# Designing a nanobody against an antibiotic biosynthesis monooxygenase

The target was an antibiotic biosynthesis monooxygenase from Gammaproteobacteria. Its binding site spanned helices, strands and loops, with hydrophobic residues such as M76 and M86 alongside charged ones such as D64, R71 and E88.

Target sequence: MSYQLIVQFKVKDGKADQFVEIMQNAKSRIAEAPGCQGVEVLLSADNPNKVVLSEVWETTELHDQYAAKMRESGSMDQMATFLDGMPESEIFEIK

Starting nanobody: DVQLQASGGGSVQAGGSLRLSCVASQNIVTVISMGWYRQVPGSQRERVALIWYGVPFYAGSVEGRFTISRDNAKNSIYLQMNNLKPEDSAVYYCRALRHRVYWGQGTQVTVSS

Predicted structure:
Amino acid sequence: MSYQLIVQFKVKDGKADQFVEIMQNAKSRIAEAPGCQGVEVLLSADNPNKVVLSEVWETTELHDQYAAKMRESGSMDQMATFLDGMPESEIFEIK
Amino acid sequence: DVQLQASGGGSVQAGGSLRLSCVASQNIVTVISMGWYRQVPGSQRERVALIWYGVPFYAGSVEGRFTISRDNAKNSIYLQMNNLKPEDSAVYYCRALRHRVYWGQGTQVTVSS
């Protein structure tokens, strides 16, 4: 059973282009992670400061391994400096 | 699947401090986010503070006064609440996101002027 993680980011005014560039680099690393079946970076057509990261994972366990690695790396701290608020995350089962 | 036990609420005067604790039944290293929400009667639960992929975030109304922390060895998160105000009075809930959303039982915080 595949799972889709949707993360919504509110980006600070004037920072969206830089943030999307960071996310495109992260997308390449996520795509190489064991269990990743797809990843997309989306920019809202109506809100220039709303960016969405969509990840598809084979199992939640494989995503858990990736998440632990990201916490250990500290790379999320740099990304957080571009944000204007708490990210929103939701997990979906792909039917 | 994940059980969350929140504690540490109580009554204090304005300017006082409280420390909330939330203990998870399972290893919390793998959760996407874990944190605190609060609710006053007649309102929806609002986000107070959370740790998302290891990074702490705060609502603007509590930033600088509240500190969220995590102890992986004890499967716990904490909310240190300093300089409490009457508007901080609410039921506080611990929330974790892993495979799905898990909620703890509420703990009441009452701040009197």
């Amino acid at each position: 059973m595949s799972y889709q993680l949707i993360v919504q980011f509110k980006v600070k005014d004037g920072k969206a282009d830089q943030f999307v560039e960071i996310m495109q680099n992260a997308k390449s690393r996520i795509a190489e992670a064991p269990g990743c079946q797809g990843v997309e970076v989306l920019l809202s057509a109506d809100n220039p400061n709303k960016v969405v990261l969509s990840e598809v994972w084979e199992t939640t366990e494989l995503h858990d391994q990736y998440a632990a690695k990201m916490r250990e790396s500290g790379s999320m701290d740099q990304m957080a400096t571009f944000l204007d608020g708490m990210p929103e995350s939701e997990i979906f089962e792909i039917k | 699947d994940v059980q969350l036990q929140a504690s540490g609420g109580g009554s204090v005067q304005a300017g006082g401090s409280l420390r909330l604790s939330c203990v998870a039944s399972q290893n919390i290293v793998t959760v996407i986010s874990m944190g605190w929400y609060r609710q006053v009667p007649g309102s929806q639960r609002e986000r107070v503070a959370l740790i998302w992929y290891g990074v702490p975030f705060y609502a603007g109304s509590v930033e600088g006064r509240f500190t969220i922390s995590r102890d992986n060895a004890k499967n716990s998160i904490y909310l240190q609440m300093n300089n409490l105000k009457p508007e901080d009075s609410a039921v506080y809930y611990c929330r974790a996101l892993r495979h799905r959303v898990y909620w703890g039982q509420g703990t009441q915080v009452t701040v009197s002027s």

All structures and effects on binding were computed predictions, not measurements. Numbering runs sequentially along each chain, without an antibody scheme. Each round mutated the parent, the best binder so far.

## Round 1

With Y to F at position 53, Y to G at 58 and L to I at 97, predicted binding went down sharply. In the binder's CDR2, F53 still lay against target A67 and M76 but lacked the hydroxyl that had hydrogen-bonded to H63. That loss may have mattered, although the mutations were not separated.

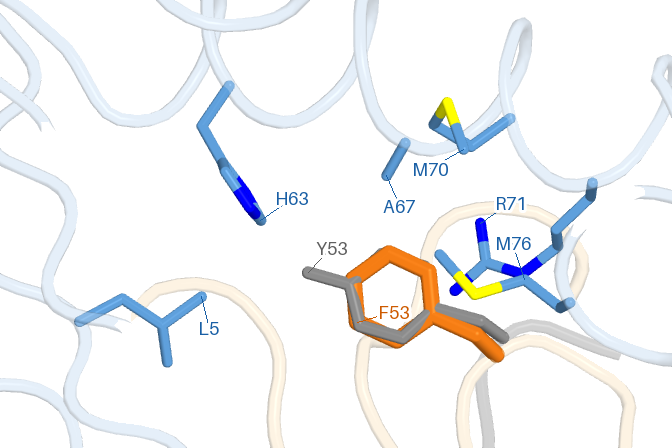
Y to F at position 53 near target H63, A67 and M76, with the old side chain gray, the new one orange and target residues blue. Dashes in these pictures mark polar contacts in a single prediction; the text goes by what most predictions agree on, which may be fewer bonds.

## Round 2

Carrying V to S at position 29, the binder was expected to attach about as firmly as the parent, which was retained. This CDR1 residue hydrogen-bonded to target R71 through its backbone, which serine could do as well as valine.

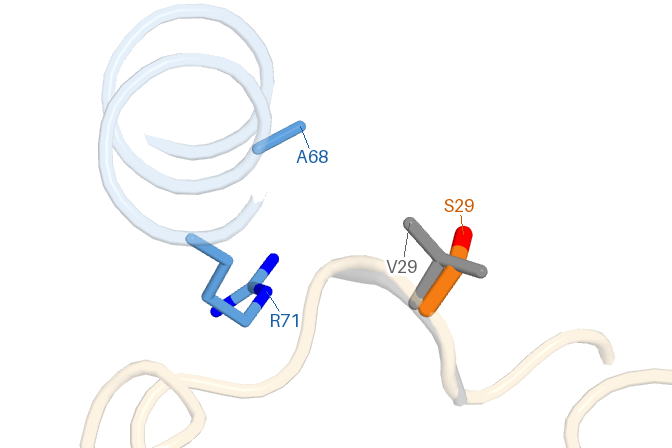
V to S at position 29, beside target A68 and R71.

## Round 3

The variant with W to Q at position 52, L to Q at 97 and R to L at 98 was predicted to bind far less strongly. It could not be placed reliably on the target. The parent's W52 had nestled among target V7, F9, M76, M79 and P87 and hydrogen-bonded to S89, while its L97 touched S89 and its R98 paired with D64. Glutamine seemed a poor substitute in tryptophan's hydrophobic pocket, but all three mutations could have contributed.

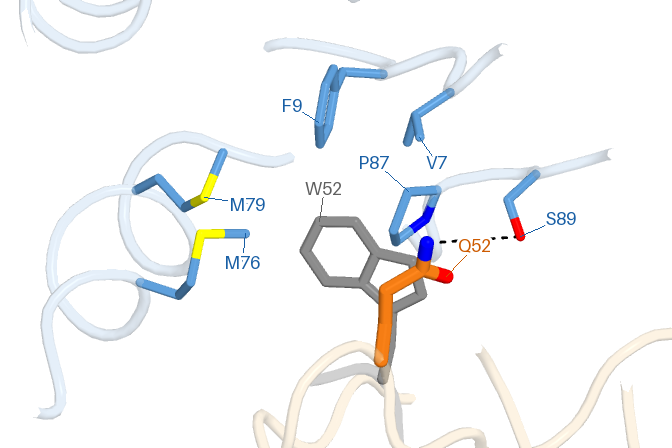
W to Q at position 52, with target V7, F9, M76, M79, P87 and S89.

## Round 4

With V to W at position 29, Y to A at 58 and L to Y at 97 in place, the modelled binder roughly matched the parent and did not replace it. In CDR3, Y97 left target S89 to lie against E90 and hydrogen-bond to the I91 backbone. Binder H99 gained a hydrogen bond to target D64, while R98 lost its salt bridge there. Gains and losses may have cancelled.

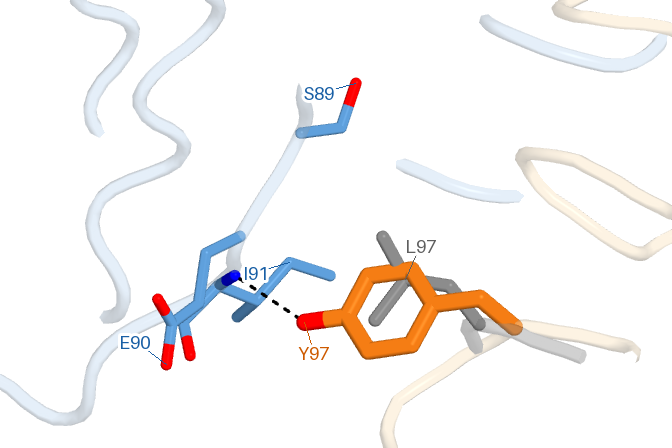
L to Y at position 97, alongside target S89, E90 and I91.

## Round 5

The variant with T to S at position 30, V to F at 31 and Y to W at 58 behaved in the prediction as an improved binder and became the parent. S30 stayed against target D64, F31 gave up valine's backbone hydrogen bond to R71, and W58 only grazed M86. Binder V29, V55 and F57 newly reached target A68, A80 and G85, respectively. The benefit may therefore have been indirect, and no single mutation could be credited.

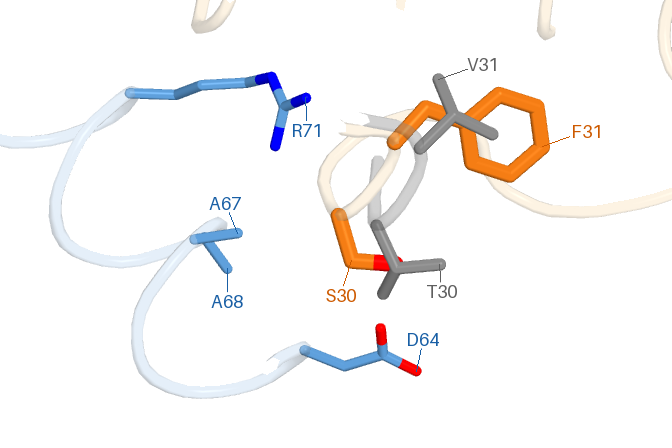
T to S at position 30 and V to F at 31, near target D64, A68 and R71.

## Round 6

Should the binder carry G to S at position 54, the model indicated, its affinity would fall. Glycine had only brushed target R71. Serine added a hydrogen bond to target D77, but the neighbouring binder Y53 lost its bond to H63, apparently an unfavorable exchange.

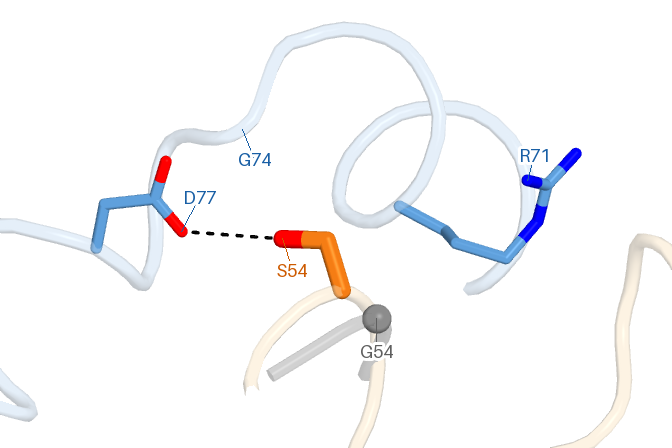
G to S at position 54, with target R71, G74 and D77.

## Round 7

With H to N at position 99, predicted binding went up, and the mutation was carried forward. Histidine had touched target T60 and hydrogen-bonded to D64, whereas the smaller asparagine kept only the T60 contact. Nothing in the contacts accounted for the gain.

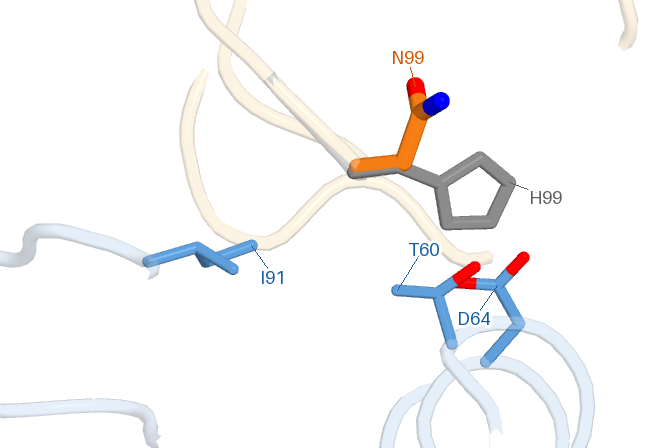
H to N at position 99, near target T60 and D64.

## Round 8

Carrying F to D at position 31, the binder was expected to attach less firmly. Phenylalanine had scarcely met target R71, and aspartate restored the backbone hydrogen bond to it. However, binder V29 lost target A68, and binder R98 lost its salt bridge to D64. Those losses may have outweighed the recovered bond.

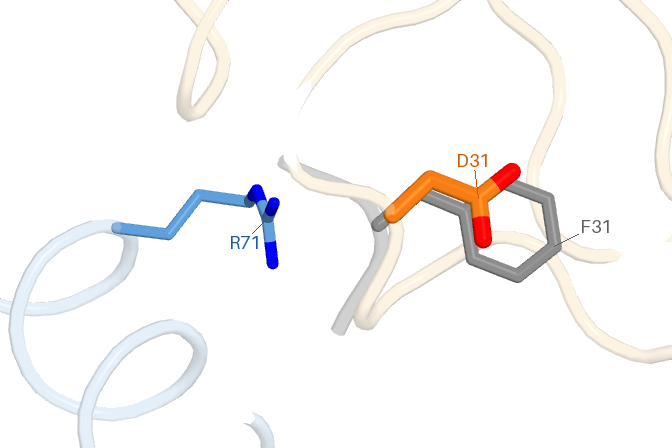
F to D at position 31, beside target R71.

## Round 9

The variant with Y to K at position 53 was predicted to bind far less strongly. Lysine formed a salt bridge with target E55 and touched R71 and M76, but surrendered tyrosine's packing on H63 and A67 and its hydrogen bond to H63. The new charge pair apparently did not compensate.

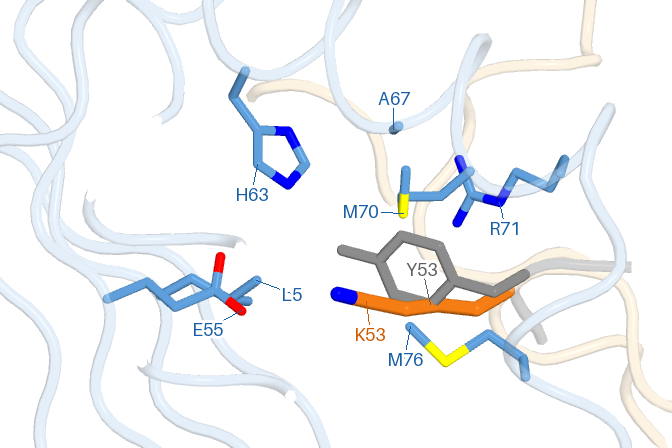
Y to K at position 53, among target E55, H63, A67, R71 and M76.

## Round 10

With Y to R at position 53 in place, the modelled binder appeared to outbind the parent, and it took over that role. Arginine reached target E55 as lysine had, yet preserved tyrosine's hydrogen bond to H63 and lay against M70 and M76. Its broad guanidinium group can serve several partners at once, which probably explained the difference. Binder S30 also gained a hydrogen bond to target D64, and binder R98 a contact with T60.

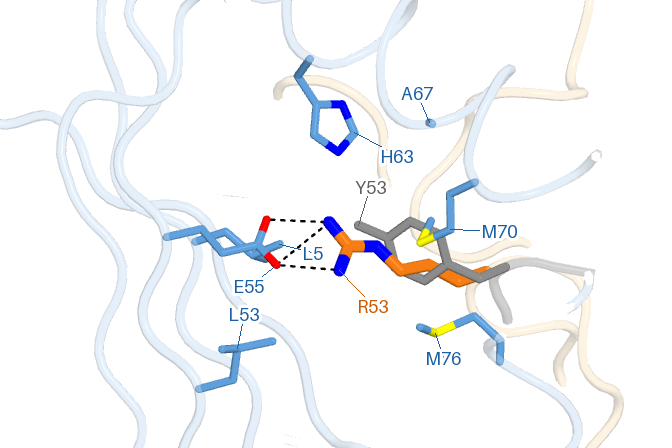
Y to R at position 53, among target E55, H63, M70 and M76.

## Round 11

The variant with N to D at position 99 behaved computationally as a compromised binder. Aspartate still touched target T60, but the contacts just gained by binder S30 and R98 disappeared. A negative charge near target D64 may have unsettled this region.

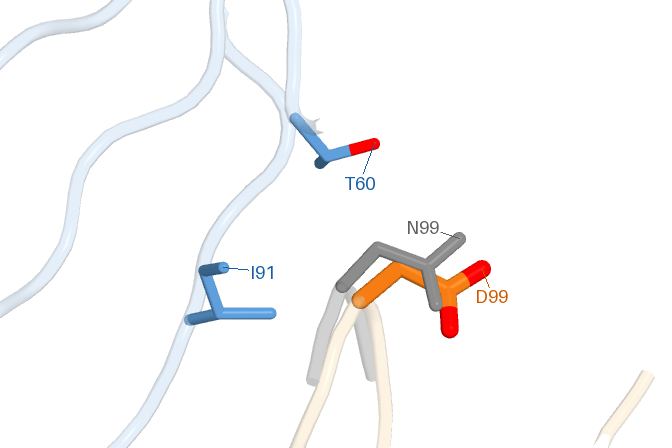
N to D at position 99, near target T60 and I91.

## Round 12

Should the binder carry L to F at position 50, its affinity was expected to fall. Both side chains rested on target M86, so the contacts offered no explanation. The rigid ring may simply have fitted less well.

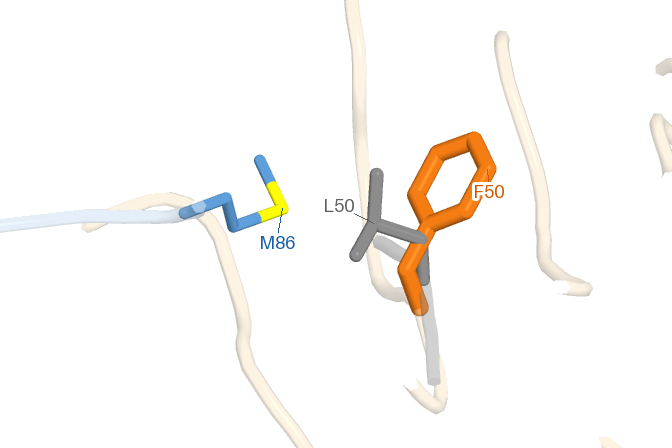
L to F at position 50, against target M86.

## Round 13

With V to T at position 29, S to Y at 30 and F to V at 57, predicted binding went down steeply. T29 and Y30 touched target A68, but serine's hydrogen bond to D64 was gone. In CDR2, F57 had covered target A80, L83, M86 and P87, whereas the shorter valine reached only the last two. Either loss could have been costly.

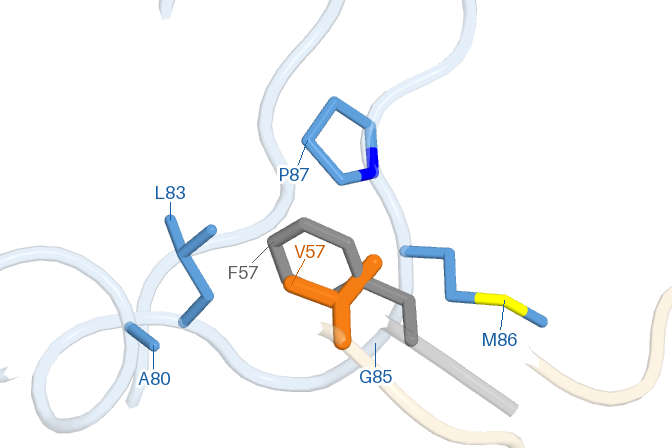
F to V at position 57, with target A80, L83, M86 and P87.

## Round 14

Carrying L to F at position 50, A to P at 59 and L to R at 97, the binder was expected to attach far less firmly. No dependable binding arrangement emerged. F50 had already been unfavorable alone. Proline might also have strained the backbone, and arginine might have suited target S89 and I91 less well than leucine.

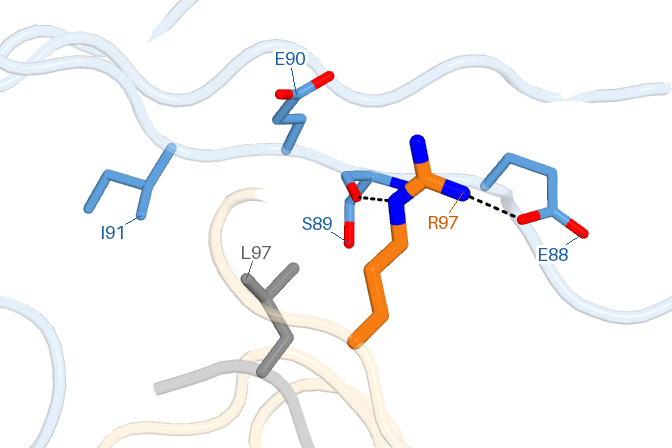
L to R at position 97, beside target E88, S89, E90 and I91.

## Round 15

The variant with R to Y at position 53, W to Y at 58 and L to Q at 97 was predicted to bind much less strongly. Its position on the target was uncertain. Reverting to Y53 removed the charge that had paired with target E55. Both tyrosines had been accommodated in the starting binder, however, which cast suspicion on the polar Q97, also present in round 3.

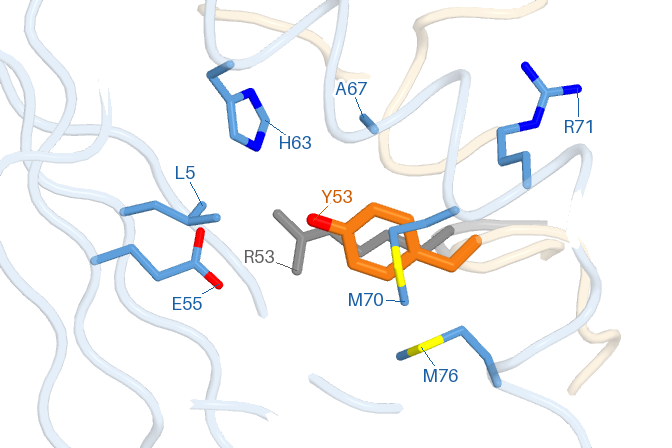
R to Y at position 53, with target E55, H63, M70 and M76.

## Round 16

With L to F at position 50, F to V at 57 and R to K at 98 in place, the modelled binder appeared to underperform the parent by a wide margin. F50 reached target P87, but V57 again missed A80 and L83. K98 kept the salt bridge to target D64 while losing T60. Reduced hydrophobic coverage plausibly contributed, though its share was not isolated.

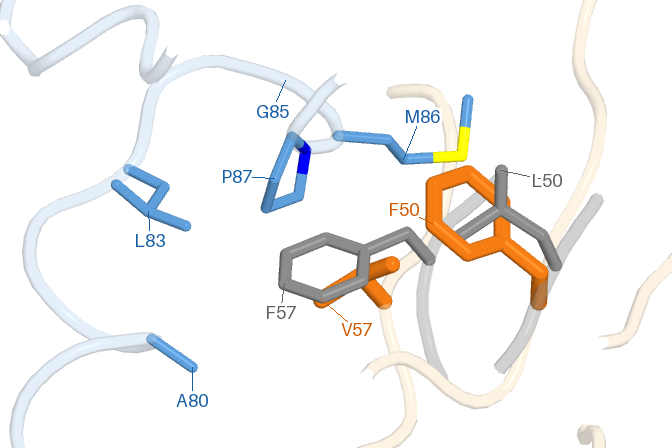
F to V at position 57 and L to F at 50, near target A80, L83, M86 and P87.

## Round 17

The variant with L to I at position 97 behaved in the prediction as roughly equivalent to the parent, so leucine stayed. Both isomers lay against target S89 and I91, suggesting that branching mattered little here.

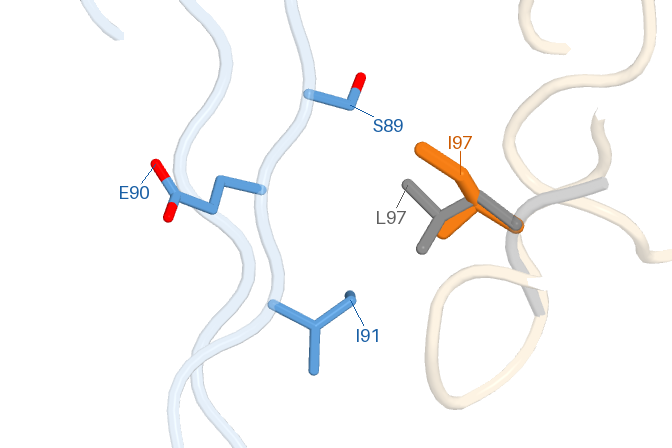
L to I at position 97, alongside target S89, E90 and I91.

## The resulting nanobody

The best design came from round 10 and carried S30, F31, R53, W58 and N99. It was predicted to bind far better than the starting nanobody, with a confidently modelled interface.

Final sequence: DVQLQASGGGSVQAGGSLRLSCVASQNIVSFISMGWYRQVPGSQRERVALIWRGVPFWAGSVEGRFTISRDNAKNSIYLQMNNLKPEDSAVYYCRALRNRVYWGQGTQVTVSS

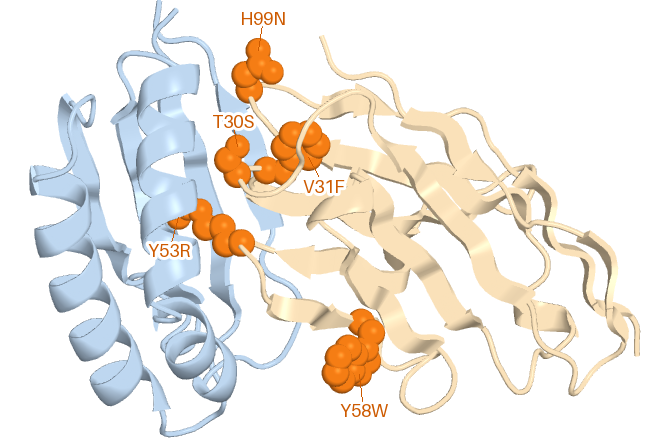
The final complex, with the target pale blue, the binder pale orange and side chains that differ from the start as orange spheres.

## What the target wanted from a binder

The predictions favored a hydrophobic core built from CDR2. Binder W52 filled the pocket around target V7, F9 and M79, F57 covered A80 through P87, and L50 rested on M86. Binder I32 against target L5, H63 and I91, and framework R47 paired with E88, also contributed contacts but were never varied.

At binder position 53, the preferred side chain was arginine, which engaged both target E55 and H63. Near target T60 and D64, the best design combined small, polar S30, positive R98 and neutral N99. Position 54 was better left as glycine, position 97 accepted leucine or isoleucine, and position 29 tolerated serine.

The predictions argued against K53, S54, F50 and aspartate at 31 or 99 in the binder. Shrinking W52 or F57, or placing glutamine or arginine at 97, also looked unfavorable, though only in combination with other mutations. A new hydrogen bond or salt bridge tended not to help when existing contacts were lost with it.